The target is a DUF7282 domain-containing protein.

Target sequence: MKKHLMTSAFLAATLASGSALAMDNMKVGVWGDNQSVADGTVTAKKVVAEENGWLVVHRTDESGKPGPVVAHAPLRKGKNSDVAAILTEDVKSGDMLMLMLHSEDGGMKTGIFEYTLGAKEDGPIKKDGKLVMKTITAK

Starting nanobody (VHH), numbered sequentially along the chain: QVQLVESGGGLVQPGGRLRLSCAASGFTFSWYSMQWYRQSPGTERELVAAINTNGRLTDYGDSVKGRFTISRDNAKTTVYLEMNSLKPEDTATYYCSAFSVLDSYWGRGTQVTVSS

This is the structural model for those sequences.
Amino acid sequence: MKKHLMTSAFLAATLASGSALAMDNMKVGVWGDNQSVADGTVTAKKVVAEENGWLVVHRTDESGKPGPVVAHAPLRKGKNSDVAAILTEDVKSGDMLMLMLHSEDGGMKTGIFEYTLGAKEDGPIKKDGKLVMKTITAK
Amino acid sequence: QVQLVESGGGLVQPGGRLRLSCAASGFTFSWYSMQWYRQSPGTERELVAAINTNGRLTDYGDSVKGRFTISRDNAKTTVYLEMNSLKPEDTATYYCSAFSVLDSYWGRGTQVTVSS
């Protein structure tokens, strides 16, 4: 049995349900709901990041392709709750947005989001070949 | 079919000016940030200027700051590089590039030669 890697947190037989629940709480992801953006902000309900990084809000449409960045906010490693980002342009009711996880890497200036000007730093995180994101519609 | 076509290069004297254009087609232009890069023989390609999707944010390489201006016209799907006070060190092939989350595209380049 290869339990030695996980023994600090779990037991083999009785932890199956708890292990699944704990793994879901640690799963990298972005969660958010359709919401009003009339106050000039957009919020991700939860973001789980493996390293310090960024919540980045992109426009999108029914094609599902990520478009221009319209907001960003910093993330710490681990669970982030109620992450609000300030919109840099007006977003109307009915507009579609992607709440997306980006890295904090490759740049010379920690804590500065460098993605939107053509730098390759702070690019999107992928898991299993897919962007880590949630699409919402502005109310 | 994506295309980025640079134009406006040529031979110019030191202190002169040129305006480069890059006409884009085959993709949603307003969804991409745009850059100009340049490369001289025996060197690595270097970033010259960058502009975000709506044109409100720009950045420049240190060696061209104050002399070059990037702009874009999303209605004409074109990005520009206005080059003033040109120096022999600006001699290079200039490339237009488009960048988004999933994709990047490159033009074929236009030659700029600054010489007496």

All structures and binding outcomes here are computed predictions, and none has been measured.

V101F in the binder's CDR3 is expected to lower affinity. Val101 rests against target Pro66, Met100, Tyr115, Pro124 and Leu131, and its backbone hydrogen-bonds to Tyr115. The mutant cannot be placed reliably, so perhaps this version of the loop does not accommodate the larger ring. The starting design remains the incumbent.

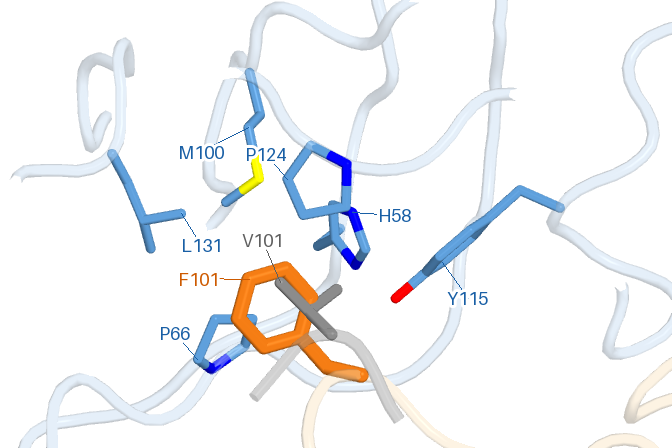
V101F among target His58, Pro66, Met100, Tyr115, Pro124 and Leu131, with the old side chain gray, the new one orange and target residues blue. Each close-up shows one of several predicted models, with close polar atoms joined by dashes; a bond that most other predictions lack is treated as absent in the text.

If we introduce W31M, F99L and S100W, the prediction is much looser binding. In the incumbent, Trp31 of CDR1 lies along target Thr60, Asp61 and Lys65 through Pro68. Binder Phe99 meets target Tyr115 and Lys120, and the Ser100 backbone hydrogen-bonds to that tyrosine. No dependable complex emerges, and the loss cannot be assigned to one substitution.

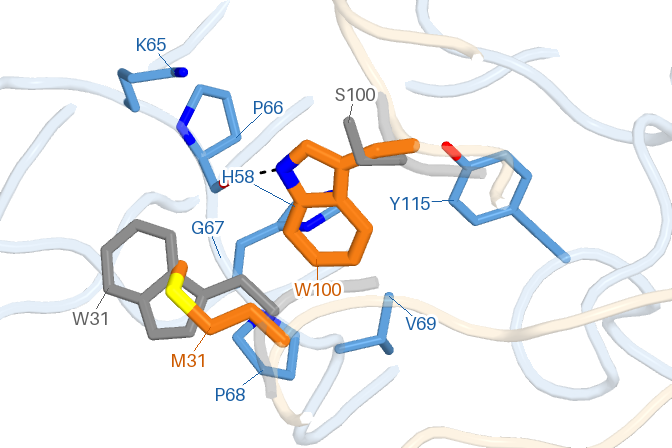
W31M and S100W near target Lys65 through Val69 and Tyr115.

Applied to the incumbent, S100G is predicted to favor binding. Gly100 gives up the backbone hydrogen bond and only grazes target Tyr115. However, binder Tyr32 gains a hydrogen bond to target Lys65, and binder Gln35 trades contact with target Gly118 for a hydrogen bond to the Leu117 backbone. Glycine's flexibility may let CDR3 settle more comfortably. The substitution is kept.

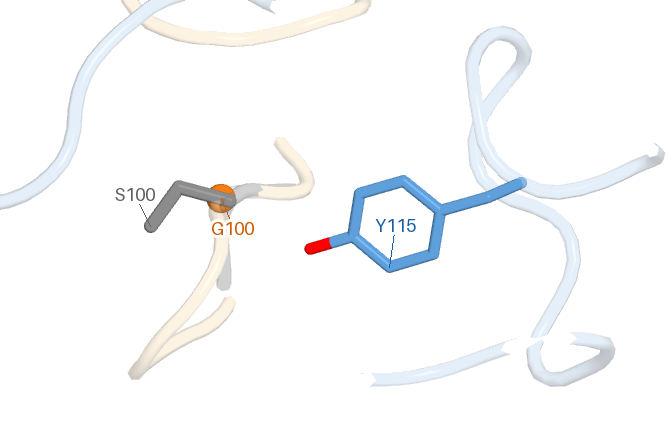
S100G beside target Tyr115.

Carrying I51E, T58W and G100E, the binder is predicted to bind far worse than the incumbent. Its CDR2 residues Ile51 and Thr58 only brush target Leu117, as Gly100 does target Tyr115, and the mutant has no trustworthy placement. Such light contacts do not explain the loss, though added charge and bulk might disturb the binder's own conformation.

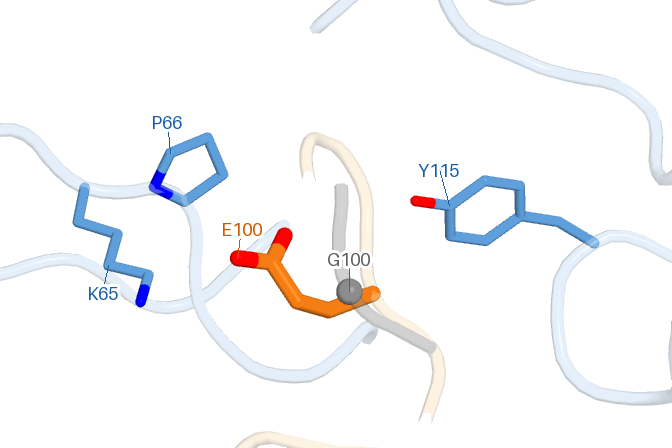
G100E near target Lys65, Pro66 and Tyr115.

For W31L, Q35W and G100V, the computed verdict is greatly weakened binding. Together they replace the indole lying along the target's Lys65–Pro68 loop, the amide bonded to its Leu117 backbone, and the flexible glycine. The mutant finds no convincing position, and any of these changes could contribute.

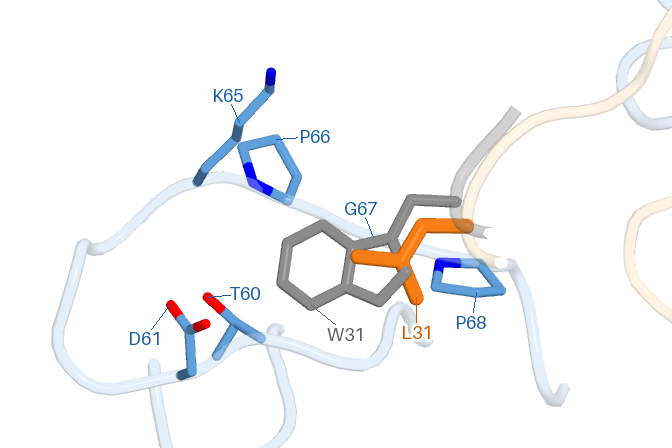
W31L laid onto the earlier design's pose, beside target Thr60, Asp61 and Lys65 through Pro68.

Y32F, V101F and L102Y together are expected to raise affinity. The incumbent's Val101 touches target Pro66 and Pro124, whereas Phe101 also reaches His58, Met100 and Leu131, a largely nonpolar pocket suited to an aromatic ring. Binder Phe32 lacks the hydroxyl that bonds to target Lys65, and Tyr102 keeps target Pro66 but releases Leu131. Elsewhere, binder Asn54 gains a hydrogen bond to target Glu89, while binder Asp103 loses its salt bridge to target Lys65. Since V101F alone is unfavorable in the starting design, the ring's fit probably depends on its surroundings, perhaps Gly100 or Tyr102. All three substitutions carry forward.

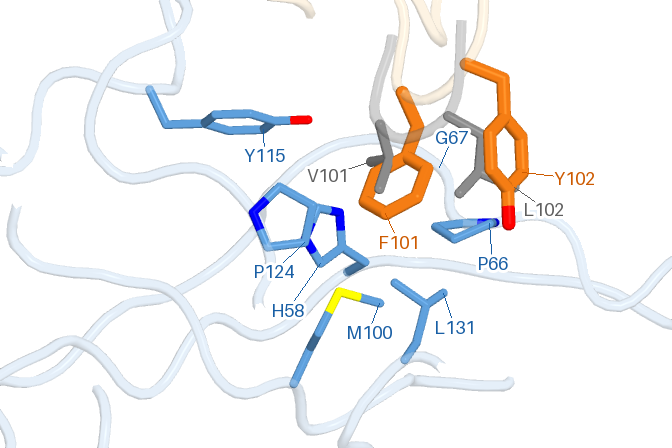
V101F and L102Y among target His58, Pro66, Met100, Pro124 and Leu131.

If we introduce the reversion F101V, much looser binding is predicted. Without the ring spanning target His58, Pro66, Met100, Pro124 and Leu131, the binder has no reliable placement. This single substitution shows that the new incumbent depends on Phe101.

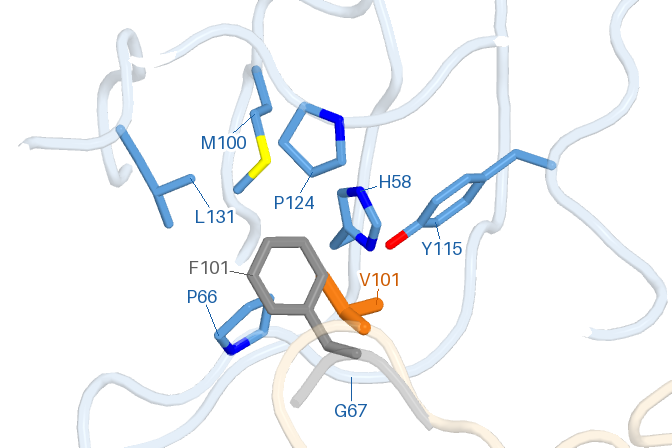
F101V among target His58, Pro66, Met100, Pro124 and Leu131.

Applied to the incumbent, N54E is predicted to disfavor binding strongly. In CDR2, a neutral amide hydrogen-bonded to target Glu89 gives way to a carboxylate close to that same acid, so repulsion is the likely cause. Binder Trp31 also loses contact with target Lys65 and Pro66.

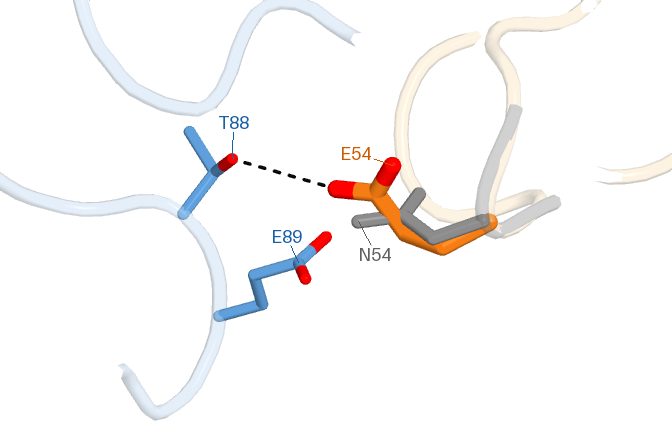
N54E beside target Thr88 and Glu89.

Carrying F101P, the binder is expected to bind far worse, and no credible complex is found. Proline cannot match phenylalanine's reach toward target His58 and Met100, and its constrained backbone may also distort CDR3.

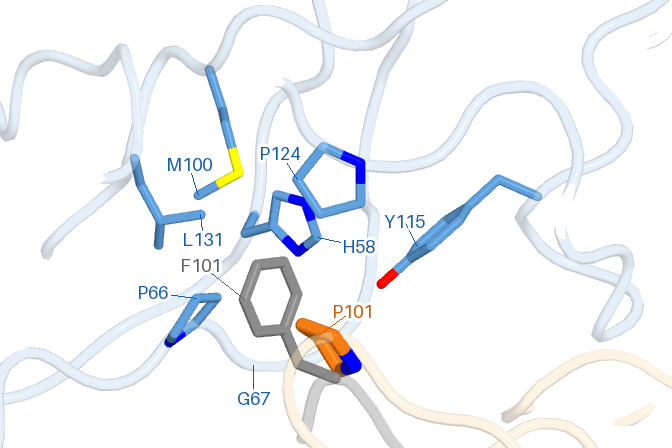
F101P among target His58, Pro66, Met100, Pro124 and Leu131.

For F101L, the prediction is sharply weakened binding, with the mutant's position left uncertain. Leucine preserves hydrophobicity, which suggests that the pocket around target His58, Pro66 and Pro124 also rewards the length and flat face of the ring.

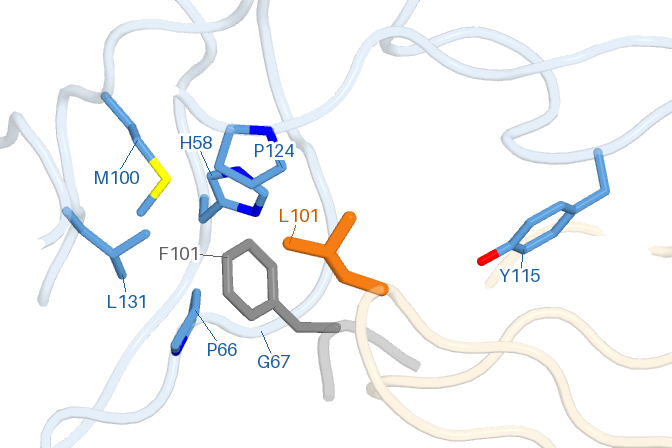
F101L among target His58, Pro66, Met100, Pro124 and Leu131.

A50Y in the binder's CDR2 is expected to lower affinity. Ala50 sits against target Leu117, whereas Tyr50 merely skims target Glu114, Tyr115 and Thr116, and the binder shifts. Its Asp103 regains the salt bridge to target Lys65, but its Trp31 loses target Lys65 and Pro66, and its Ser33 loses target Leu117. Tyrosine appears too bulky for the space beside that leucine.

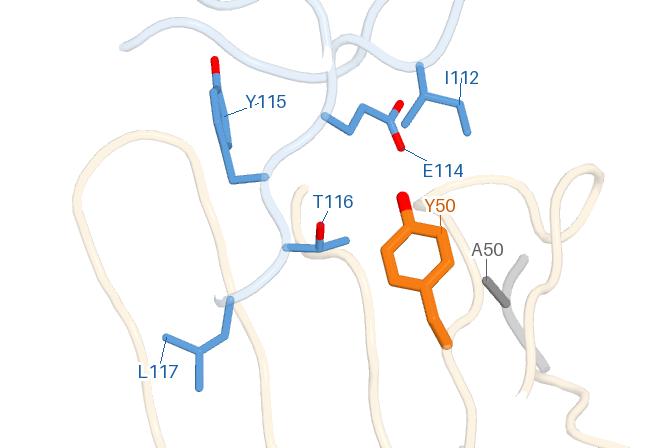
A50Y near target Glu114 through Leu117.

If we introduce W31Y, we can expect looser binding. Tyr31 retains target Gly67 and Pro68 but gives up Thr60, Asp61, Lys65 and Pro66. The smaller ring apparently covers too little of this surface, and a new contact between binder Phe99 and target Lys120 does not compensate.

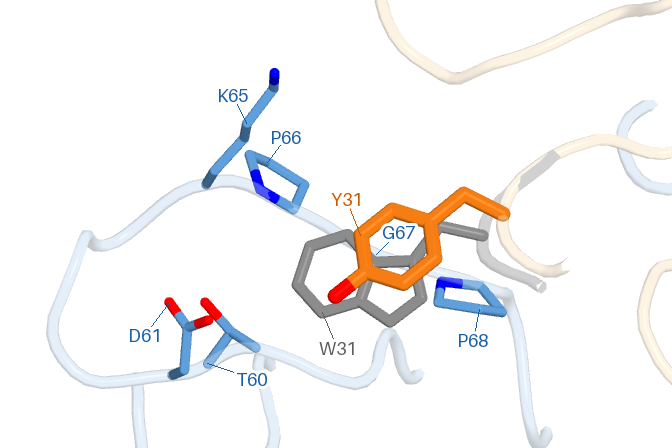
W31Y beside target Thr60, Asp61 and Lys65 through Pro68.

Applied to the incumbent, T28R is predicted to favor binding. Thr28 in CDR1 makes no lasting contact, while Arg28 forms a salt bridge with target Asp61. The long, positive side chain seems to reach an acid at the rim without disturbing existing contacts. This mutant becomes the incumbent.

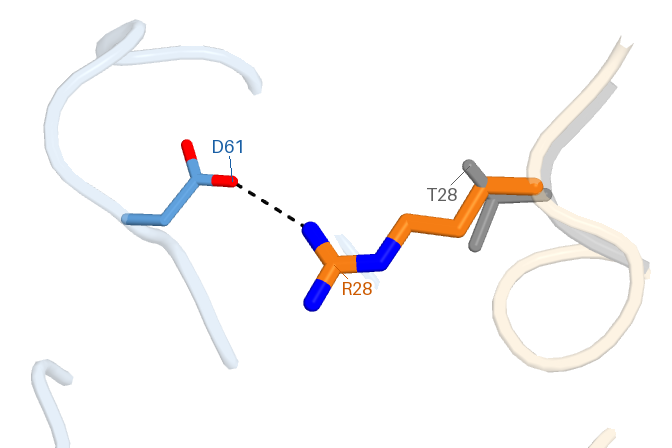
T28R beside target Asp61.

Carrying F101Q, the binder is predicted to bind far worse than the incumbent. The ring's contacts, including target Met100, Pro124 and Leu131, give way to no well-defined arrangement. A polar amide is probably a poor match for side chains that cannot replace its hydrogen bonds to water.

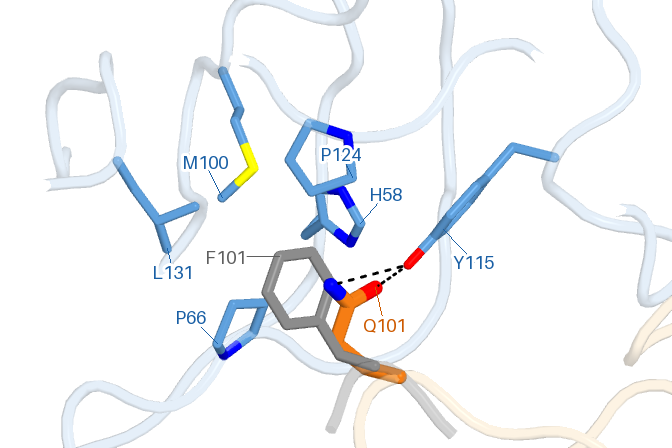
F101Q among target His58, Pro66, Met100, Pro124 and Leu131.

For F101V, now alongside Arg28, computed binding is greatly weakened. Val101 touches target Pro66, Tyr115 and Leu131 but misses His58, Met100 and Pro124. Although binder Tyr102 picks up target Leu131, the pocket appears underfilled.

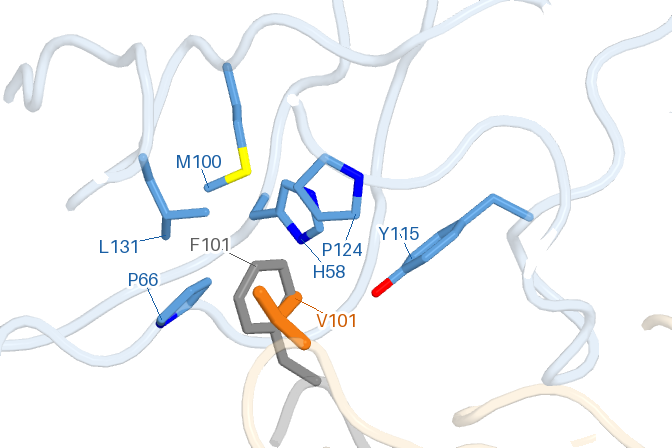
F101V among target His58, Pro66, Met100, Tyr115, Pro124 and Leu131.

W31Y in this incumbent is expected to lower affinity substantially. Contact again shrinks to target Gly67 and Pro68, while binder Phe99 gains target Tyr115. Having Arg28 nearby evidently does not make the broad indole dispensable, though the contacts do not explain why the penalty is larger here.

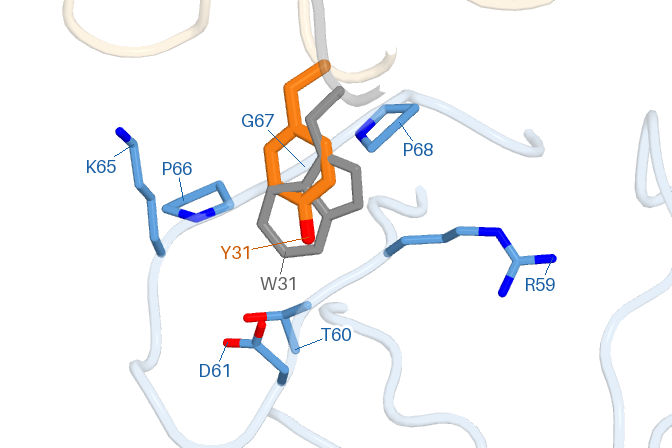
W31Y near target Arg59 through Asp61 and Lys65 through Pro68.

The best design overall carries T28R, Y32F, S100G, V101F and L102Y. It is predicted to bind far better than the starting nanobody, with moderate confidence in the modelled interface.

Final sequence: QVQLVESGGGLVQPGGRLRLSCAASGFRFSWFSMQWYRQSPGTERELVAAINTNGRLTDYGDSVKGRFTISRDNAKTTVYLEMNSLKPEDTATYYCSAFGFYDSYWGRGTQVTVSS

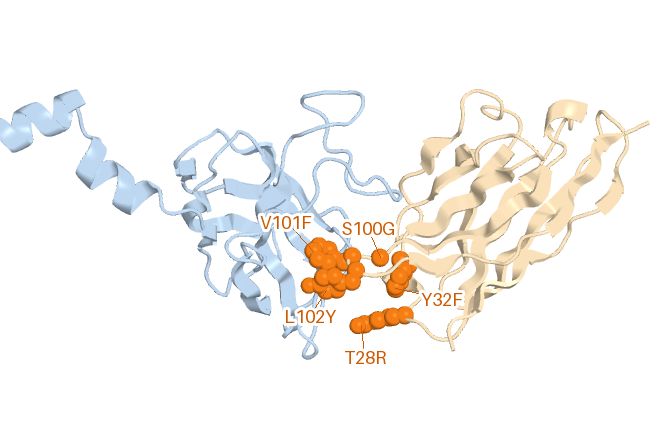
The final complex, with the target pale blue, the binder pale orange and side chains that differ from the start as orange spheres.

Against this target, the predictions favor two aromatic anchors on the binder. Trp31 covers target Thr60, Asp61 and the Lys65–Pro68 loop more fully than tyrosine does. Phe101 fills the pocket of target His58, Pro66, Met100, Pro124 and Leu131, but its advantage appears in binders carrying Phe32, Gly100 and Tyr102, and is absent in the starting design. With those in place, valine, leucine, proline and glutamine are all poor replacements.

Around these anchors, the target's acids favor complementary partners: binder Arg28 for target Asp61, and the neutral hydrogen-bonding Asn54 for target Glu89. Small residues are preferred at binder positions 50 and 100, with Ala50 joining Ser33 and Leu57 around target Leu117, and glycine probably easing the fit of CDR3. The predictions argue against shrinking either anchor, crowding target Leu117, or setting a negative charge opposite target Glu89.